# Designing a minibinder for the Flavobacterium HicB antitoxin

The binder covers an exposed β-sheet edge, the adjoining sheet face and one side of a neighbouring helix on its target, a type II toxin-antitoxin system HicB family antitoxin from Flavobacterium. The sequence shown may be a single domain. All structures and binding effects here are computed, not measured.

Target: MRIKVKIEKAKDGSYWGTTQNIPGVVTADGSTLDELKGNLKVAIELYIEAAEEHEKEIYEKLAKGFELEI

Starting binder: NPPFVATAMNFSSNDPDSIKERVDIHLEEAEPLRKDARVGRLADEIERRADRFVKNGVTEKKKERLKRLFRVYARALRAAQ

Folding the sequences together gives this model.
């Protein structure tokens, strides 16, 4: 599944990512885009655990694998 | 849509305006669930703390307390659904 991410640069130079196309929201930051991508994947794994318990349709899509579209 | 809302936030920034902006995004996304008493109380506390960051600045201790509170809030959201 492709997860669309909106990227914004904060005044302190950090990058913030916000998910755009999943129910609810996942956000993360990082000092580089690579760090942001890693931190966002960690947060999305927590989201997937919640989806397994409550929403099988989104869980099944994400469990097959996801890519961040940045 | 409204029946499933999951939330996760992972940050290291010390910029109070950026932190507040992201907290507001998360709270707004789960707004319909604030009618749950536990979710509502946790959301109010998170909002108050993020507002204090903007007014008074950020420390590592306050940032870690907010992160812990947000994890409790995320669990409360799951339980309310």
């Amino acid at each position: 599944m492709r997860i669309k991410v909106k990227i914004e640069k904060a005044k302190d130079g950090s990058y913030w990512g916000t998910t755009q196309n999943i129910p609810g929201v996942v956000t993360a930051d990082g000092s580089t885009l690579d760090e942001l991508k890693g931190n966002l994947k960690v947060a999305i794994e927590l989201y997937i655990e919640a989806a397994e318990e409550h929403e099988k349709e989104i869980y099944e899509k994400l469990a097959k694998g996801f890519e961040l579209e940045i | 849509n409204p029946p499933f809302v999951a939330t996760a936030m992972n940050f290291s920034s010390n910029d109070p305006d950026s932190i507040k902006e992201r907290v507001d995004i998360h709270l707004e996304e789960a707004e319909p669930l604030r009618k749950d008493a536990r979710v509502g109380r946790l959301a109010d506390e998170i909002e108050r703390r993020a507002d204090r960051f903007v007014k008074n600045g950020v420390t590592e201790k306050k940032k870690e307390r907010l992160k812990r509170l947000f994890r409790v809030y995320a669990r409360a959201l799951r339980a309310a659904q």

Binder strand 1 initially pairs with the target's edge strand through backbone hydrogen bonds to V25, T27 and D29. Binder helix 1 lies across the sheet near target W16, while helix 3 reaches target A50. Each step changes the working design, the best version so far, and is compared with it.

## N10L, R22Q and R78K

On this prediction, N10L, R22Q and R78K together make binding stronger. Strand residue L10 keeps the backbone pairing and trades a hydrogen bond to target N39 for packing against N39 and V42, which suits a nonpolar side chain. In helix 1, Q22 gives up the salt bridge to target E8 but hydrogen-bonds to T27 and D29. In helix 3, K78 shifts from target A50 to H54 and forms a salt bridge with E53. Credit cannot be divided among them, and all three carry forward.

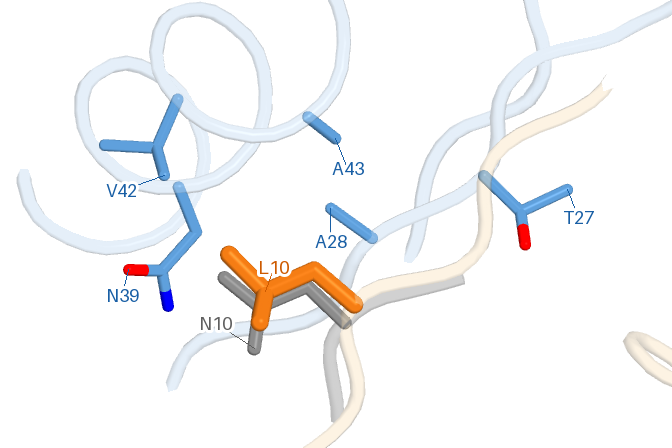
N10L near target T27, N39 and V42, with the old side chain gray, the new one orange and target residues blue. Here and below, any dashes link polar atoms that lie close in one sampled model; the discussion ignores those that don't recur across predictions.

## A8Y, S18Y and E29Q

Consider A8Y, S18Y and E29Q: predicted affinity falls sharply, and no reliable complex emerges. Binder A8 sits in the paired strand against target V26, where tyrosine may be too large. Helix residue S18 only grazes target A10 and W16, and E29 rests on G24 and V25. Any of the changes could be responsible, and none is kept.

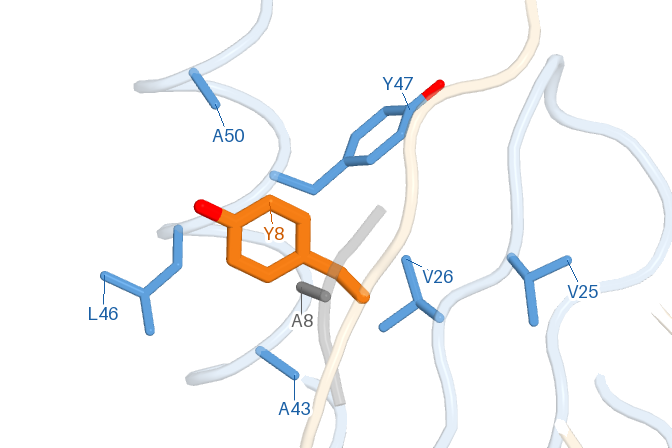
A8Y beside target V26, A43 and Y47.

## H26R and E29Q

If H26R and E29Q are made, the binder is expected to bind far worse, with no dependable pose. In helix 1, H26 lies on target V25 and T27 and hydrogen-bonds to T27. A long, flexible arginine may not reproduce that fit, although E29Q could also contribute. Both are dropped.

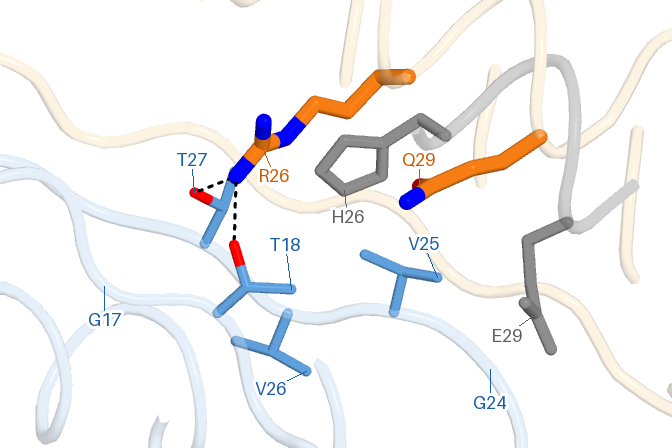
H26R and E29Q near target G24, V25 and T27.

## F4M

As a result of F4M, much predicted affinity is lost and the binder's placement becomes uncertain. In the working design, this loop phenylalanine only brushes target P23, G24 and V25, so its contacts do not explain the loss. F4 stays.

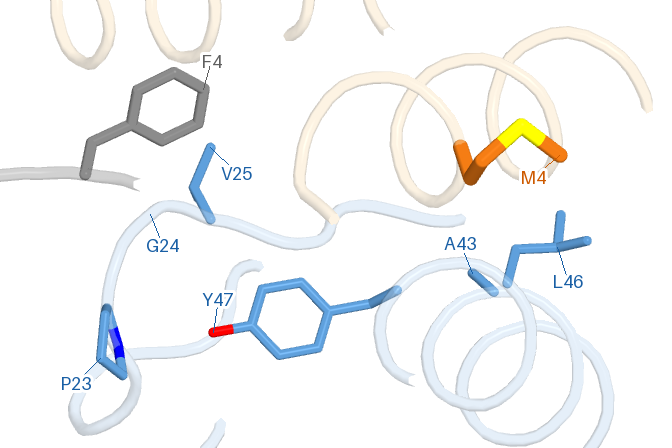
F4M laid onto the earlier design's pose, near target P23, G24 and V25.

## H26G

If H26G is engineered into the binder, the target is predicted to find it a far looser partner, without a convincing docked position. Glycine removes the ring that covers target V25 and hydrogen-bonds to T27, and it may also destabilize helix 1. H26 is retained.

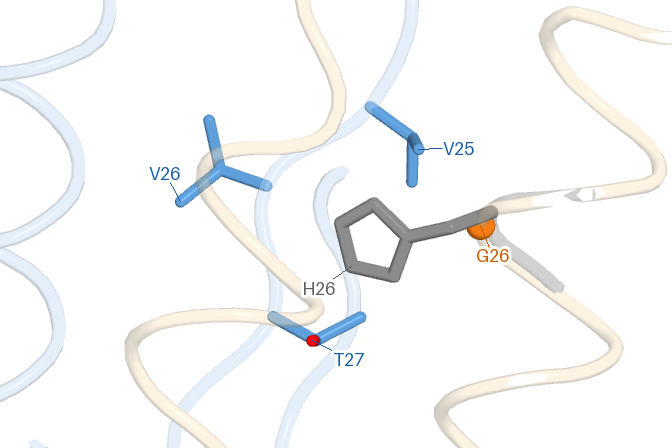
H26G laid onto the earlier design's pose, by target V25, V26 and T27.

## E21R

E21R is predicted to strengthen binding. The helix 1 glutamate sits close to target E8, an unfavorable pairing of negative charges. Arginine still lies against target W16 and probably helps by removing that repulsion. R21 joins the working design.

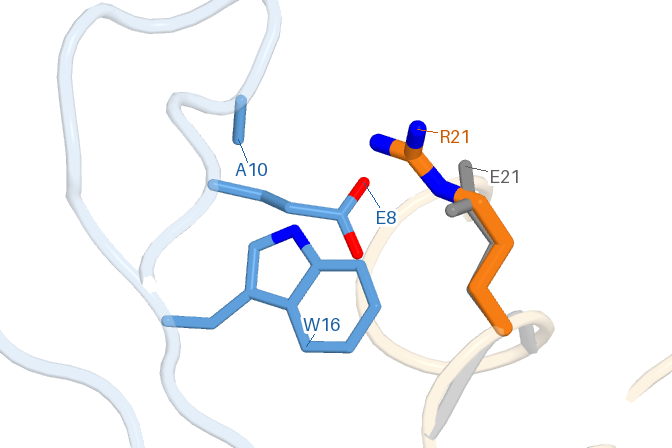
E21R with target E8, A10 and W16.

## A8F, L10F and S18F

Consider A8F, L10F and S18F, which greatly lower computed affinity. The strand stays paired, with F8 reaching target L46, Y47 and A50, F10 touching A28 and N39, and F18 contacting A10 and W16. However, binder R21 leaves W16, and Q22 loses its hydrogen bonds to T27 and D29. The added bulk may displace helix 1. The set is discarded.

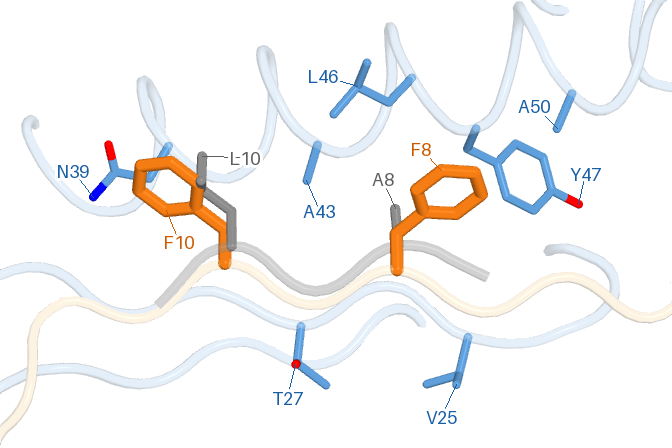
A8F and L10F among target N39, L46, Y47 and A50.

## H26Q

With H26Q, the binder is expected to bind much worse. Glutamine preserves the hydrogen bond to target T27 but not the packing on V25, V26 and T27. Backbone bonds from binder A8 to target V25 and from L10 to T27 also disappear. Histidine's flat ring apparently supplies something a hydrogen bond alone cannot, and it stays.

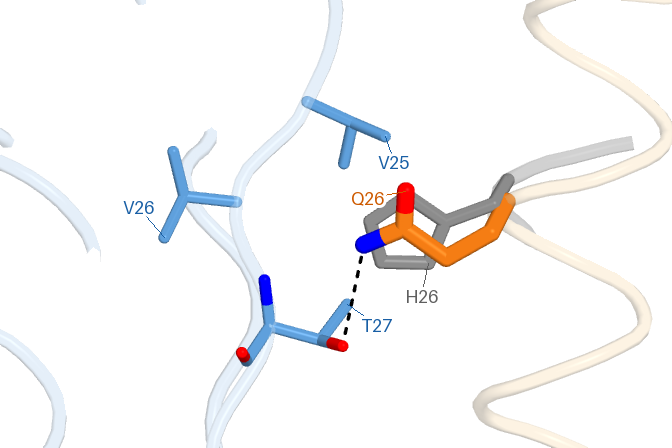
H26Q over target V25, V26 and T27.

## N14Y and I25Q

N14Y and I25Q together bring a large predicted loss of affinity and leave no trustworthy pose. Loop residue N14 hardly meets target D12, whereas I25 in helix 1 nestles against target W16, T18 and V25. A polar amide on that largely nonpolar patch is a plausible cause, though it is not isolated here. Neither change is adopted.

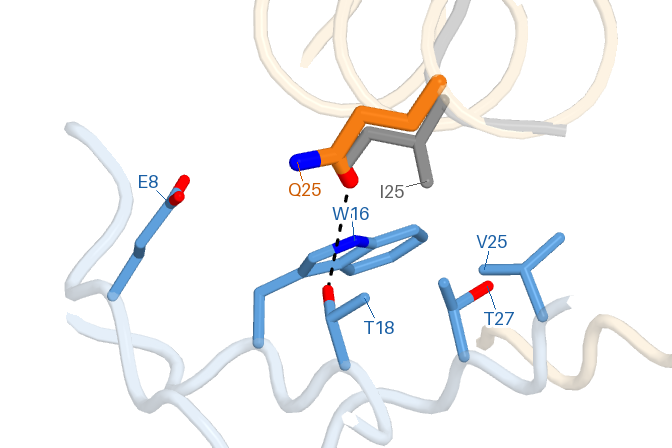
I25Q facing target W16, T18 and V25.

## I25V and K78R

If I25V and K78R are introduced, the target is predicted to gain a tighter partner. The smaller valine keeps nonpolar contact with target W16 and V25 while leaving T18. R78 touches target A50 as well as H54. Elsewhere, binder R21 gains a salt bridge to target E8, and Q22 lets go of T27. Both changes carry forward, their separate contributions unknown.

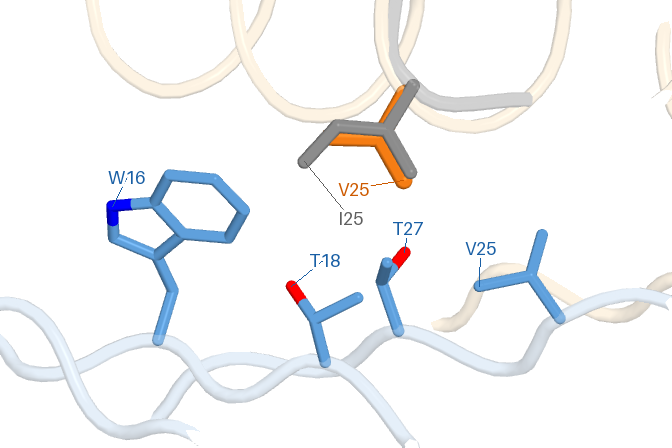
I25V beside target W16, T18 and V25.

## R78L

On this prediction, R78L makes binding stronger. Leucine meets the same target residues, A50 and H54, and binder A8 gains contact with target A43. A methyl group and a ring face plausibly suit a compact nonpolar neighbour better than a charged one. L78 is kept.

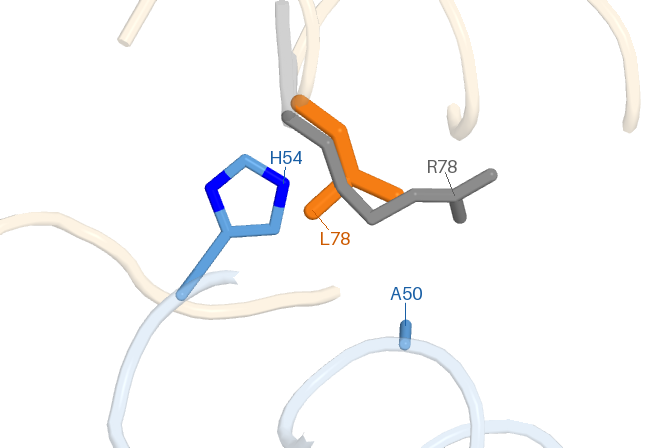
R78L against target A50 and H54.

## A6F, M9N and L78Q

Consider A6F, M9N and L78Q: modelled affinity drops. In the strand, F6 extends its contact from target Y47 to L46 and A50, while position 9 skims T27 as before. Q78 loses target A50, binder T7 loses its hydrogen bond to the target V25 backbone, and A8 separates from V26 and A43. Crowding at 6 or polarity at 78 could be the cause. The working design stands.

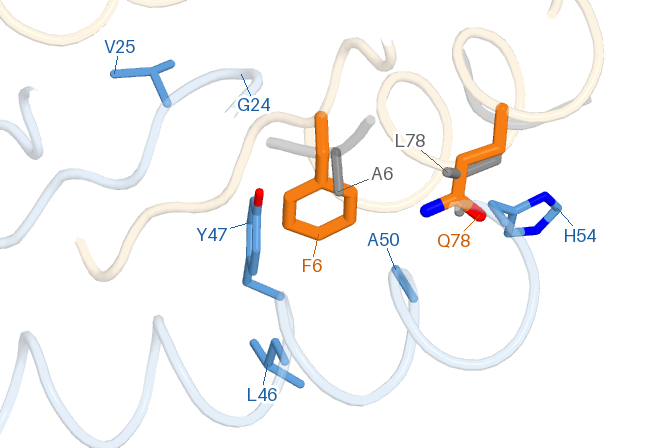
A6F and L78Q near target L46, Y47, A50 and H54.

## A8R, S12P and D15P

If A8R, S12P and D15P are made, predicted binding is far worse and no credible complex forms. Arginine puts bulk and charge where alanine meets target V26 and A43. Loop residues S12 and D15 hydrogen-bond to target D29 and the K11 backbone, respectively, and proline has neither a polar side chain nor a backbone NH. Each change could do harm, and all are set aside.

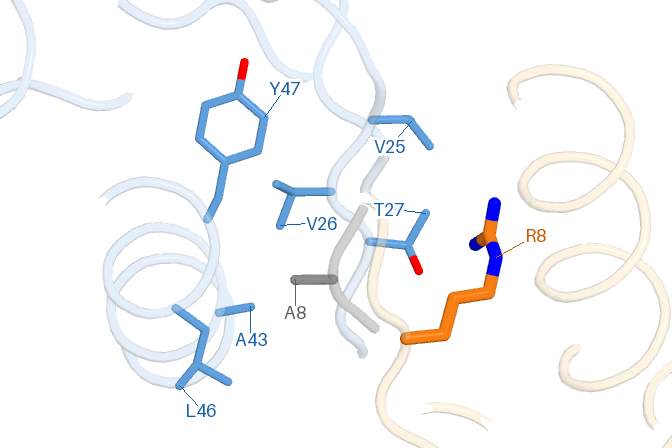
A8R laid onto the earlier design's pose, near target V26, A43 and Y47.

## E29K

As a result of E29K, predicted affinity is essentially neither gained nor lost. Lysine lies on target G24 and V25 just as glutamate does, suggesting that the sign of the charge matters little here. E29 remains.

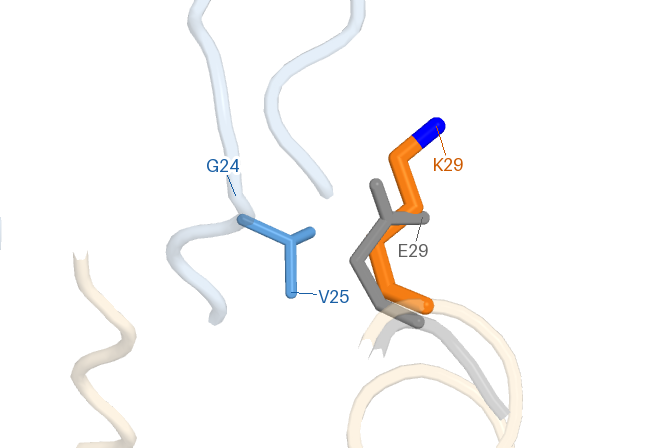
E29K next to target G24 and V25.

## A8L, F11Y and S13F

With A8L, F11Y and S13F engineered in, the binder is expected to be a much looser partner. In the loop, Y11 gains a backbone hydrogen bond to target D29, while F13 loses one and touches target S14. L8 no longer pairs with target V25 and T27, and binder A6, T7 and L10 lose bonds to that strand too. Leucine may pry the strands apart, though the loop changes could share the blame. None carries forward.

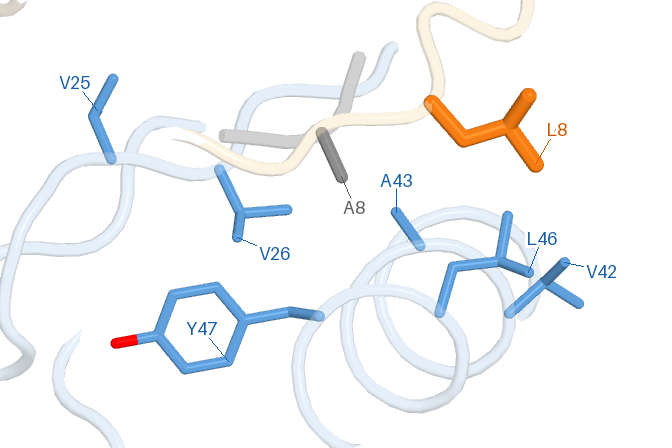
A8L near target V25, V26 and A43.

## E29L

E29L is predicted to weaken binding greatly. Leucine still touches target G24 and V25, and the only contact lost is between binder D17 and target K11, which scarcely explains the result. Since lysine is tolerated, the position may prefer a long side chain with a charged tip. E29 stays.

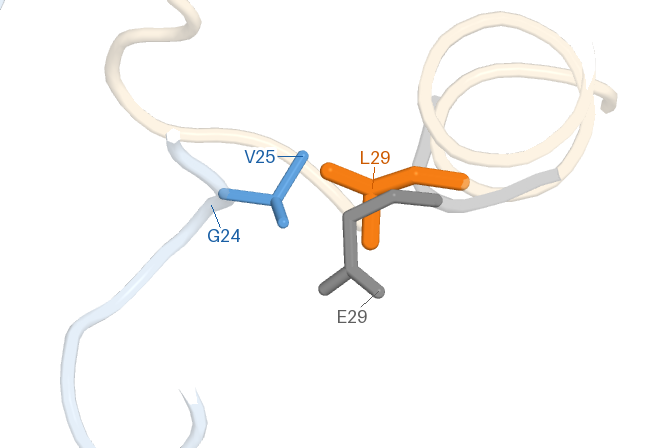
E29L next to target G24 and V25.

## V25K

Consider V25K in the binder, which lowers predicted affinity steeply. Lysine forms a salt bridge with target E8 and a hydrogen bond to T18, but abandons the packing on target W16 and V25. Binder R21 also loses W16. The polar contacts apparently cannot replace that nonpolar fit, so valine is retained.

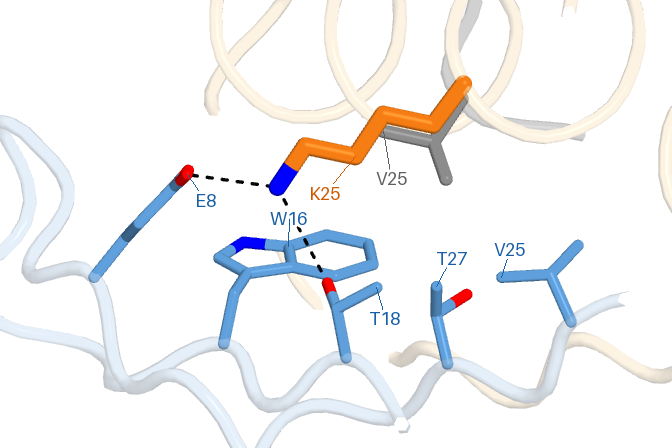
V25K with target E8, W16, T18 and V25.

## P3I and A8E

If P3I and A8E are made, the binder is expected to bind far worse. P3 grazes target P23, and I3 finds no lasting contact. E8 in the binder keeps its backbone bond to target T27 but loses V25, V26 and A43, while binder A6 and T7 also detach from target V25. A carboxylate in this nonpolar space is the likelier cause, though untested alone. Both changes are dropped.

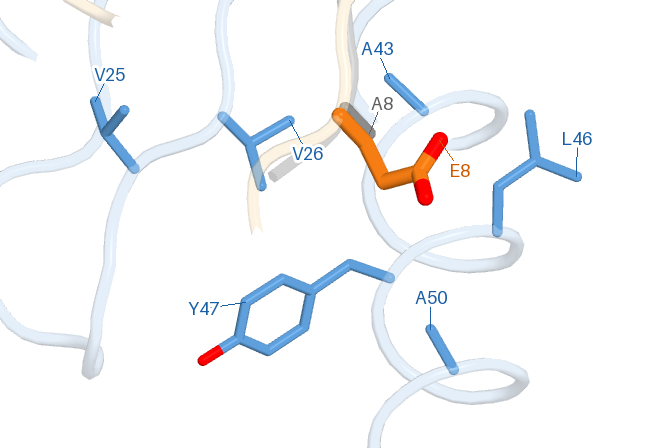
A8E near target V25, V26 and A43.

## What the target wants

The best design carries N10L, E21R, R22Q, I25V and L78 in place of the original R78. It is predicted to bind far better than the starting binder, with a confidently modelled interface.

Final binder: NPPFVATAMLFSSNDPDSIKRQVDVHLEEAEPLRKDARVGRLADEIERRADRFVKNGVTEKKKERLKRLFRVYARALLAAQ

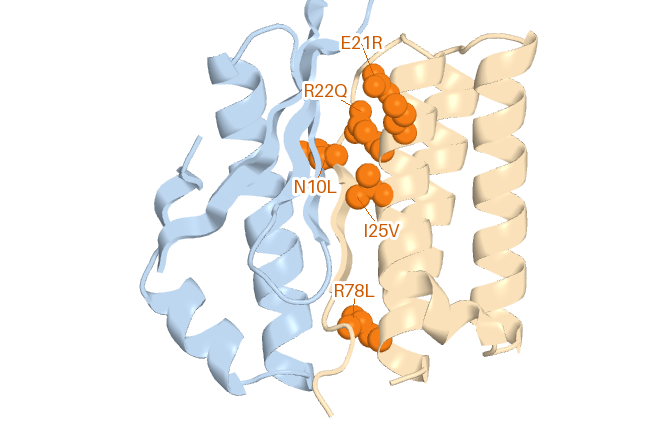
The whole final complex, with the target pale blue, the binder pale orange and side chains that differ from the start as orange spheres.

The predictions favor intact backbone pairing of binder A6, A8 and L10 with target V25, T27 and D29, continued by S12 and S13 bonding to D29. Alanine appears to suit position 8: every larger replacement fares much worse, although always alongside other changes. Leucine at 10, packed against target N39 and V42, and Q22, hydrogen-bonded to D29, belong to a favored combination.

On the sheet face, the predictions favor histidine at 26 over target V25 to T27, a small branched nonpolar residue at 25 against W16, and arginine at 21 near E8. Position 29 accepts glutamate or lysine. Against the target helix, leucine at 78 is preferred for A50 and H54.

The predictions argue against bulky additions along the paired strand, glutamate at 21, lysine at 25, leucine at 29, methionine in place of F4, and losing the H26 ring.